Interviewer: The target is a lipoyl-binding domain-containing protein from Clostridia: MAEIITMPRLGSTMKEGTIIEWLKKEGDHIDEGEELFVVETSKLTNEVESEVEGFLLKILAEAADEDADETAAIPCQSPVCIIGEKDEDISDLLEQCK

The starting nanobody, numbered sequentially like the target, is: DVQLVESGGGLVQPGGSLRLSCAASGDISRIIYSGWYRQAPGKQRELVATIDNKGDTDYADSVKGRFTISRDNAKNTVYLQMNSLRPEDTAVYYCNALAFKRPSVLRLYWGQGTLVTVSS

The two are predicted to dock like this:
Amino acid sequence: MAEIITMPRLGSTMKEGTIIEWLKKEGDHIDEGEELFVVETSKLTNEVESEVEGFLLKILAEAADEDADETAAIPCQSPVCIIGEKDEDISDLLEQCK
Amino acid sequence: DVQLVESGGGLVQPGGSLRLSCAASGDISRIIYSGWYRQAPGKQRELVATIDNKGDTDYADSVKGRFTISRDNAKNTVYLQMNSLRPEDTAVYYCNALAFKRPSVLRLYWGQGTLVTVSS
Repeated sequence: MAEIITMPRLGSTMKEGTIIEWLKKEGDHIDEGEELFVVETSKLTNEVESEVEGFLLKILAEAADEDADETAAIPCQSPVCIIGEKDEDISDLLEQCK
Repeated sequence: DVQLVESGGGLVQPGGSLRLSCAASGDISRIIYSGWYRQAPGKQRELVATIDNKGDTDYADSVKGRFTISRDNAKNTVYLQMNSLRPEDTAVYYCNALAFKRPSVLRLYWGQGTLVTVSS
């Protein structure tokens, strides 16, 4: 079943983070523990590992480009991608991400 | 495993009232968005009402002023109060909820449905 991955809280004071790079692309198979994307915050830069196994069906939050400003930050718990079965119908989940 | 359980359906006369409940069971830690849907015989499933974790609500035009969605966060339960019921409200009513399975993983859950029949 498809699941929405959200911006993780990487530290107890973290409110938001900026995705600076995606390490996988739509259509890729993802093992649990594989690195999905790189997040930058005021305190750290870390790779974020997937908590689920599946296929990366949709990137919802694109990586910020080099000249992005502070408005590129994404609040914790905001959707960033959808992982599920290969070619799974995600219409219902996409409706929830509007 | 996680389940949504609807209750409160039944047979009621036109003009009557029913209150539907949608309770989460299992390990859902938090519902951030929930909705009620209905499917009448021979028709497609349609949205009835939604409520988010801020308490903001929205309604289908056909039920505005008659139906009220609400939630009880302590019980992790969503309600649909249905007043001034009409025969055209007859349907199987389903709830759904978008809820965290884990702190960073959301899943959309669906209930099995509860039948509401409005007939004299």

Designer: All structures and binding effects here come from prediction, not from laboratory measurement.

Interviewer: In the first round, do the binder mutations Leu98Lys, Ser104Arg, Val105Phe and Leu106Thr favour binding?

Designer: They are predicted to disfavour it strongly, so the starting design remains the incumbent. In its CDR3 loop, Ser104 and Leu106 form backbone hydrogen bonds with target Thr6 and Ile4, while Val105 rests against target Ile5. The variant has no reliable pose, so the culprit is unclear.

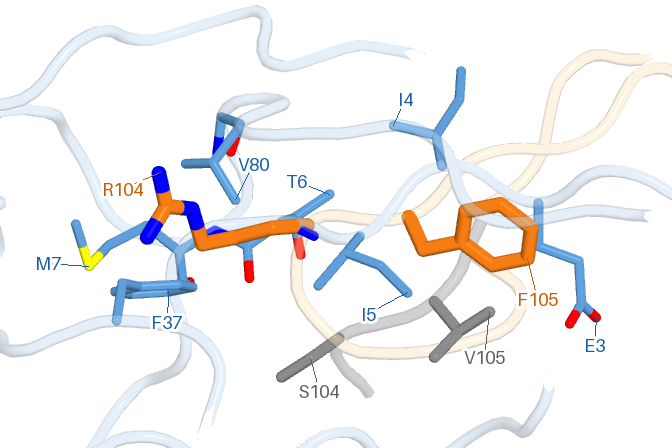
Val105Phe and Ser104Arg overlaid on the earlier pose near target Glu3 to Met7, with old side chains gray, new ones orange and target residues blue. In every panel, a dashed line is a polar contact in that particular model; a bond that most other predictions lack is treated as absent in the text.

Interviewer: With Leu98Phe, Pro103Gly and Leu106Pro, is binding tighter or looser?

Designer: Far looser in the prediction, with no dependable pose. Proline has no backbone NH, so it may spoil the pairing of binder position 106 with target Ile4, though three simultaneous changes leave that an inference.

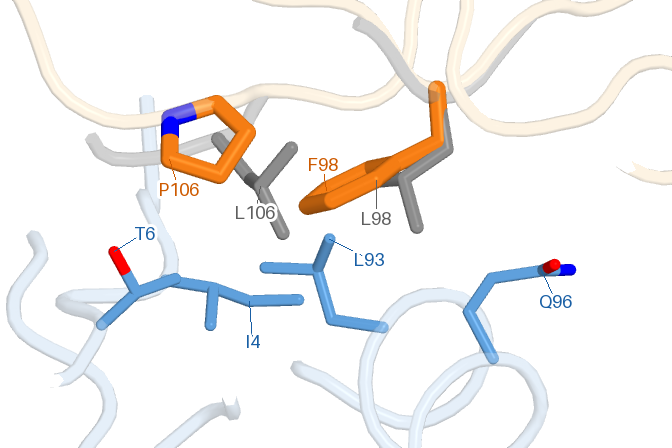
Leu106Pro and Leu98Phe overlaid on the earlier pose near target Ile4, Thr6, Leu93 and Gln96.

Interviewer: Do Tyr33Arg and Asn53Asp leave binding intact?

Designer: Yes, and predicted binding improves greatly, making this the incumbent. In CDR1, Arg33 lies against target Gln96 as tyrosine did, while Asp53 in CDR2 has no lasting contact. Binder Tyr37 and Leu47 newly engage target Glu95. A positive charge may suit this acidic neighbourhood, but neither mutation is isolated.

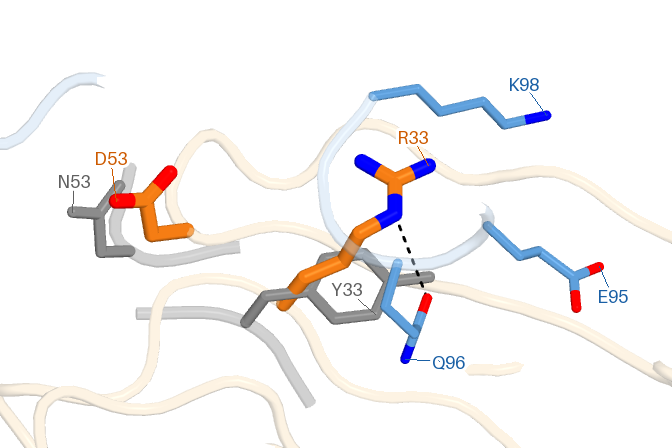
Tyr33Arg and Asn53Asp with target Glu95, Gln96 and Lys98.

Interviewer: Arg33Tyr with Asn96Ser would impair recognition. True?

Designer: True, and severely, according to the model. Binder Tyr33 only grazes target Gln96, and binder Ser96 keeps asparagine's hydrogen bond to that residue but not its packing. Binder Tyr37 also lets go of target Glu95. This supports a role for Arg33, although the serine could share the blame.

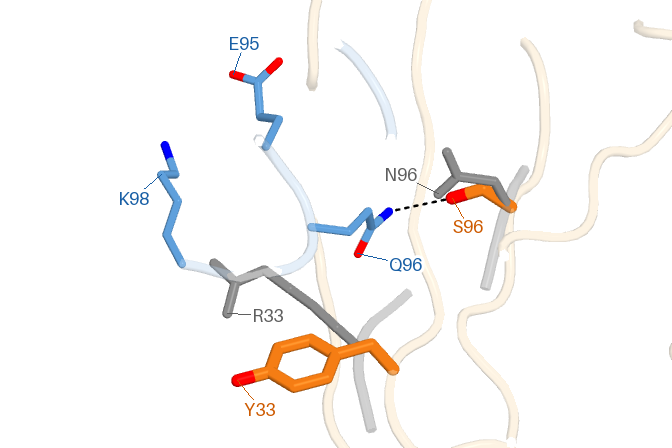
Arg33Tyr and Asn96Ser with target Glu95, Gln96 and Lys98.

Interviewer: Do Arg33Ile, Thr50Ile and Ser104Arg help or hinder?

Designer: They are predicted to hinder badly. The binder docks differently: Ile33 leaves target Gln96 for Gly11, Ile50 meets target Arg9 and Ser12, and Arg104 abandons target Thr6 for Asn46 and Glu47. These contacts apparently cannot replace the original pairing.

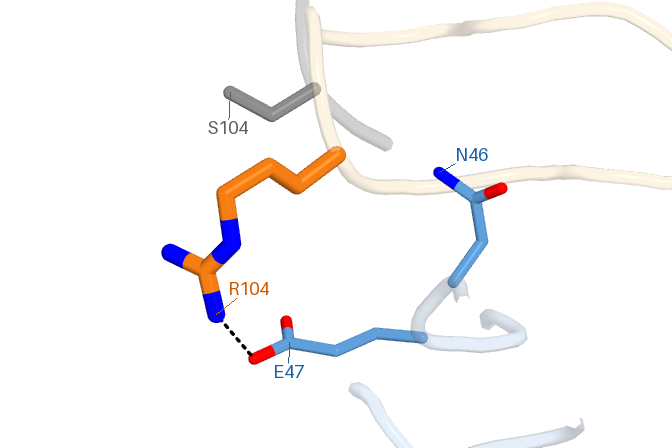
Ser104Arg near target Asn46 and Glu47, with the old binder overlaid on the new pose.

Interviewer: How do Arg33Asn, Leu98Asp, Phe100Trp and Ser104Asp compare with the incumbent?

Designer: Predicted binding is much weaker, and no pose is trustworthy. Binder Leu98 had packed against target Ile4, and Ser104 had hydrogen-bonded to target Glu51. Aspartate plausibly suits neither place, putting charge beside a hydrophobic residue in one and beside another acid in the other.

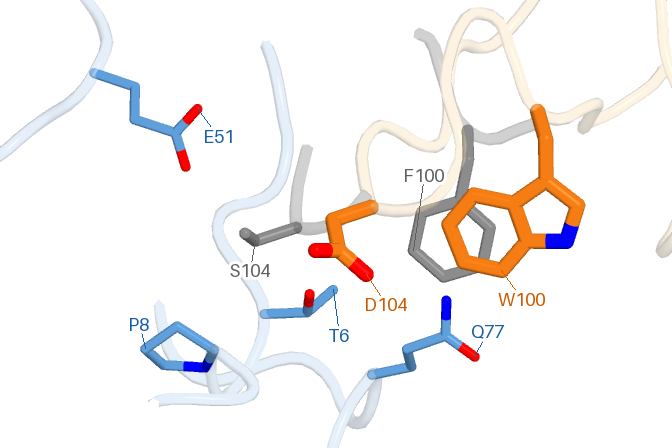
Ser104Asp and Phe100Trp overlaid on the earlier pose near target Thr6, Pro8, Glu51 and Gln77.

Interviewer: Does binding survive Arg102Asp, Leu106Arg, Arg107Leu and Leu108Phe?

Designer: No, it is predicted to suffer heavily, without a credible pose. The mutations remove the arginines that form salt bridges with target Glu51 and Glu3, and replace leucines lying against target Ile4 and Leu93. Charge and fit may both be upset.

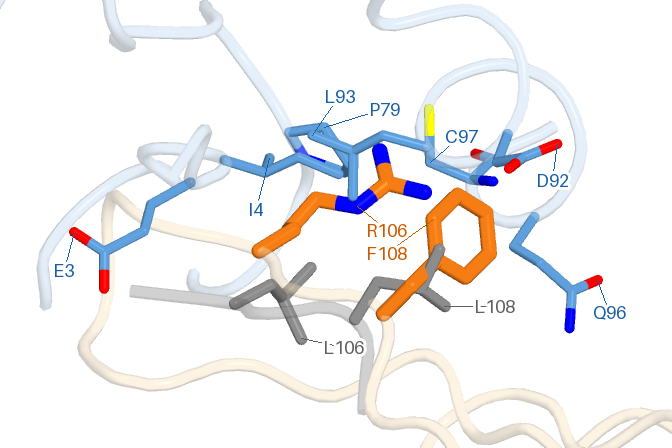
Leu108Phe and Leu106Arg overlaid on the earlier pose near target Ile4, Pro79, Asp92 and Leu93.

Interviewer: Would it be true that Arg33Ser, Phe100Ile and Pro103Gly impair recognition?

Designer: Yes, predicted recognition declines. Binder Ser33 hydrogen-bonds to target Gln96, but Ile100 and Gly103 both lose their predecessors' contacts with target Gln77. Binder Arg102 also loses its salt bridge to target Glu51. Glycine's flexibility may loosen the loop.

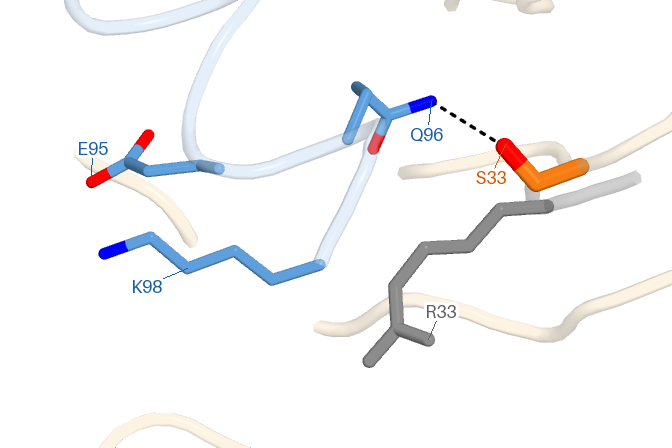
Arg33Ser with target Glu95, Gln96 and Lys98.

Interviewer: Are Thr50Ser, Ser104Trp and Val105Phe favourable?

Designer: They are strongly unfavourable in the model. Binder Ser50 loses only a marginal contact. Trp104 retains the backbone pairing with target Thr6, and Phe105 adds packing against target Val52. However, hydrogen bonds to target Glu51 disappear, as does the bridge from binder Lys101 to target Glu3. Two large rings may displace their neighbours.

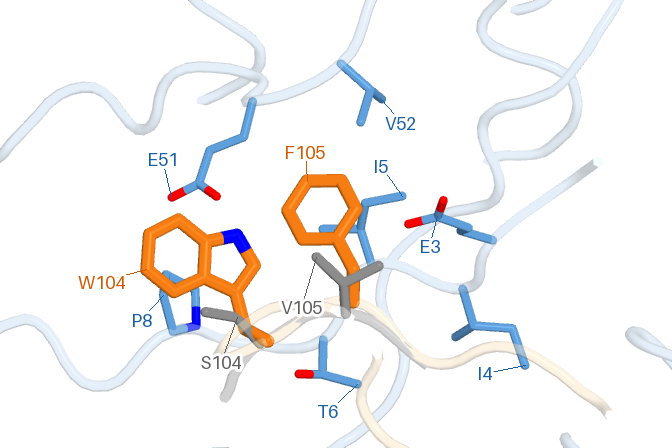
Ser104Trp and Val105Phe with target Glu3 to Thr6, Pro8, Glu51 and Val52.

Interviewer: Do Ser104Thr, Val105Ile and Leu106Met tighten binding or loosen it?

Designer: They tighten predicted binding, and this becomes the incumbent. Binder Thr104 keeps serine's bonds to target Thr6 and Glu51, while Ile105 still lies against target Glu3 and Glu51. Met106 preserves the pairing with target Ile4 and also reaches Pro79. Modest enlargement seems to suit this stretch, though the three share the credit.

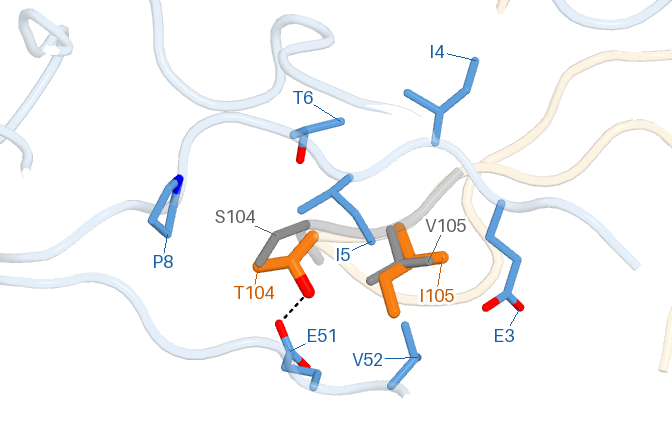
Ser104Thr and Val105Ile with target Glu3 to Thr6, Pro8, Glu51 and Val52.

Interviewer: Is binding preserved with Gly35Leu, Phe100Leu, Lys101Tyr and Thr104Arg?

Designer: No, it is expected to weaken. Binder Leu35 packs against target Gln96, but binder Arg33 and Asn96 stop doing so. Leu100 loses target Thr6 and Gln77, and Tyr101 gives up the bridge to target Glu3. Arg104 keeps its backbone bonds and forms a salt bridge with target Glu51, apparently too little compensation.

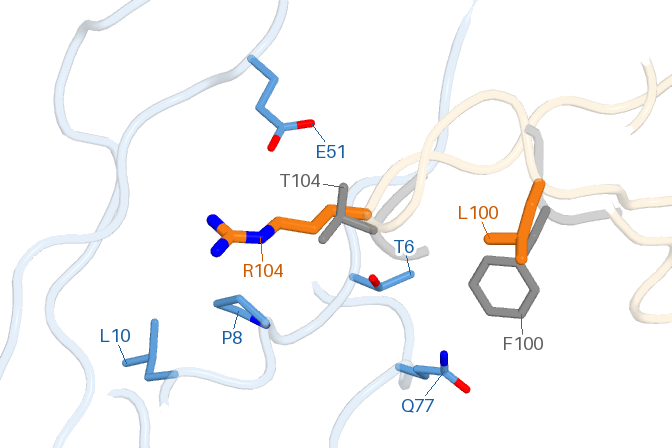
Thr104Arg and Phe100Leu with target Thr6, Pro8, Leu10, Glu51 and Gln77.

Interviewer: Lys54Arg with Arg102Thr would harm recognition. True?

Designer: Not true; predicted recognition holds about steady, and the incumbent stays. Binder position 54 makes no stable contact either way. Thr102 merely brushes target Glu51, so arginine's salt bridge there looks dispensable.

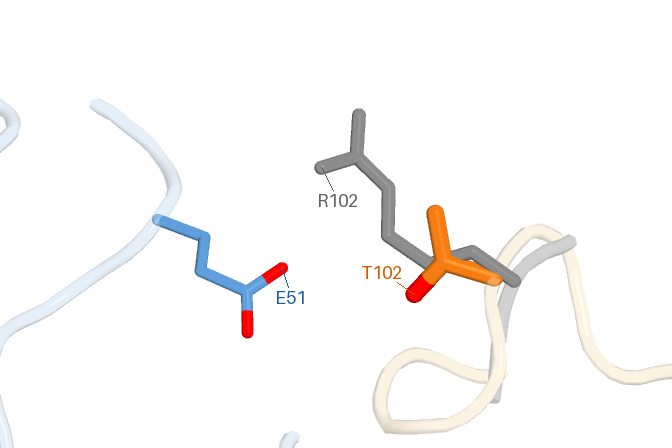
Arg102Thr with target Glu51.

Interviewer: Do Arg33Ser, Gly35Phe, Asn96Ile and Thr104Asn work for binding or against it?

Designer: Strongly against, the model says. Binder Phe35 gains packing on target Gln96, but Ser33 and Ile96 lose their predecessors' hydrogen bonds to it. Asn104 keeps the pairing with target Thr6 but loses the bond to Glu51. Hydrophobic bulk seems a poor substitute for these polar contacts.

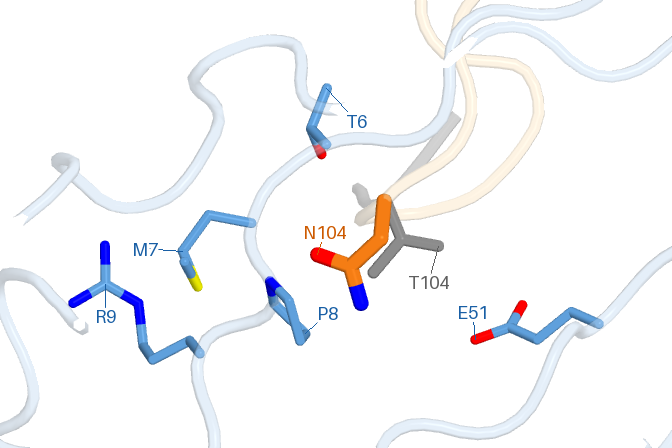
Thr104Asn with target Thr6 to Arg9 and Glu51.

Interviewer: Is binding stronger or weaker with Thr57Ile, Asp58Glu, Ala99Val and Lys101Val?

Designer: Predicted binding is stronger, and this takes over as the incumbent. The first three positions have no persistent target contact before or after, and Val101 surrenders the salt bridge to target Glu3. Elsewhere, binder Arg33 and Trp110 gain hydrogen bonds to target Gln96 and Asp92 respectively, while binder Asn96 disengages. The mutated residues' own contacts don't explain the gain.

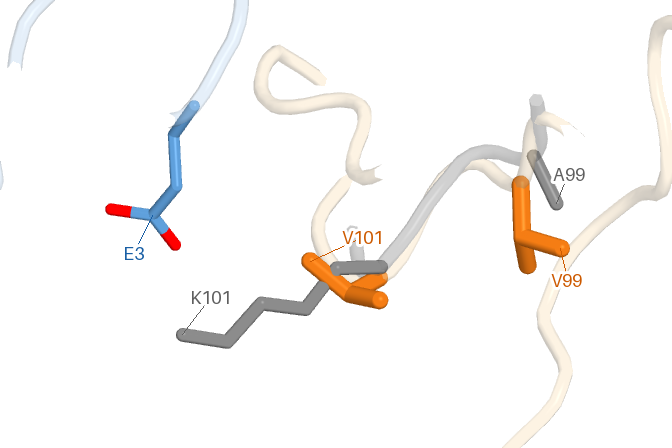
Lys101Val and Ala99Val with target Glu3.

Interviewer: Do Arg30Leu, Arg102Tyr, Thr104His and Leu108Asn leave binding unharmed?

Designer: No, predicted binding drops sharply and the pose becomes uncertain. Binder Arg30 had hydrogen-bonded to target Gln77, Arg102 and Thr104 had held target Glu51, and Leu108 had packed against the target helix around Leu93. Losing several supports together may be too much.

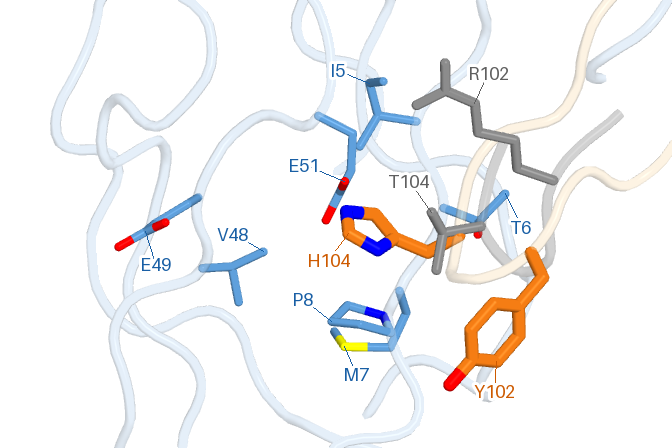
Thr104His and Arg102Tyr overlaid on the earlier pose near target Ile5 to Pro8 and Glu51.

Interviewer: Is it true that Arg102His and Arg107Phe would impair recognition?

Designer: True, and the predicted loss is large. Binder His102 trades the salt bridge with target Glu51 for a hydrogen bond, and Thr104 loses its own bond there. Phe107 still packs against target Met1 and Glu3 but cannot pair with the glutamate's charge. Since position 102 tolerated threonine, losing Arg107 is the likelier cause, though it is not isolated.

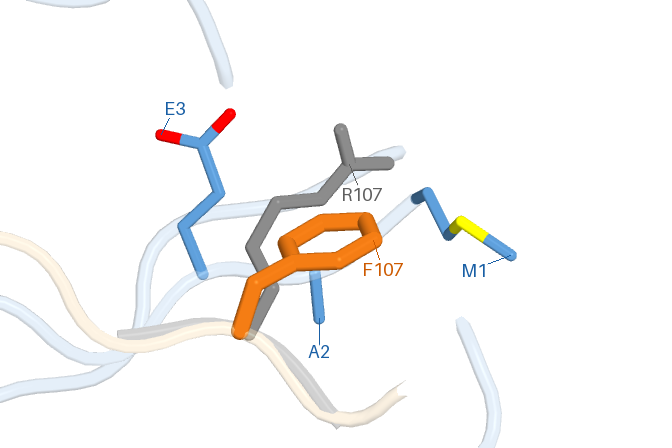
Arg107Phe with target Met1, Ala2 and Glu3.

Interviewer: Which design is best overall?

Designer: The round fourteen design, predicted to bind far better than the start, with a confidently modelled interface. It carries Tyr33Arg, Asn53Asp, Thr57Ile, Asp58Glu, Ala99Val, Lys101Val, Ser104Thr, Val105Ile and Leu106Met: DVQLVESGGGLVQPGGSLRLSCAASGDISRIIRSGWYRQAPGKQRELVATIDDKGDIEYADSVKGRFTISRDNAKNTVYLQMNSLRPEDTAVYYCNALVFVRPTIMRLYWGQGTLVTVSS

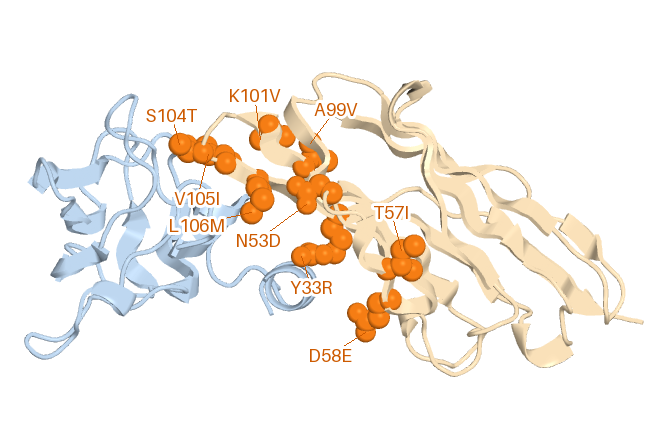
The final complex, with the target pale blue, the binder pale orange and side chains that differ from the start as orange spheres.

Interviewer: What does this target want from a binder?

Designer: The predictions favour a CDR3 whose positions 104 and 106 pair backbone to backbone with target Thr6 and Ile4. They prefer a small hydroxyl side chain at 104 for target Glu51, and medium hydrophobic ones at 105 and 106. Binder Arg107 supplies the charge for target Glu3, while Phe100 and Arg30 hold target Gln77.

Along the target helix, they favour binder Arg33 and Leu98 at Gln96, Leu108 against Leu93, and Arg45 and Trp110 at Asp92. The salt bridges from binder positions 101 and 102 appear optional.

Judging mostly from combined mutations, they argue against bulky residues at binder positions 35, 104 and 105, proline at 106, aspartate at 98 or 104, and giving up Arg33, Phe100 or Arg107.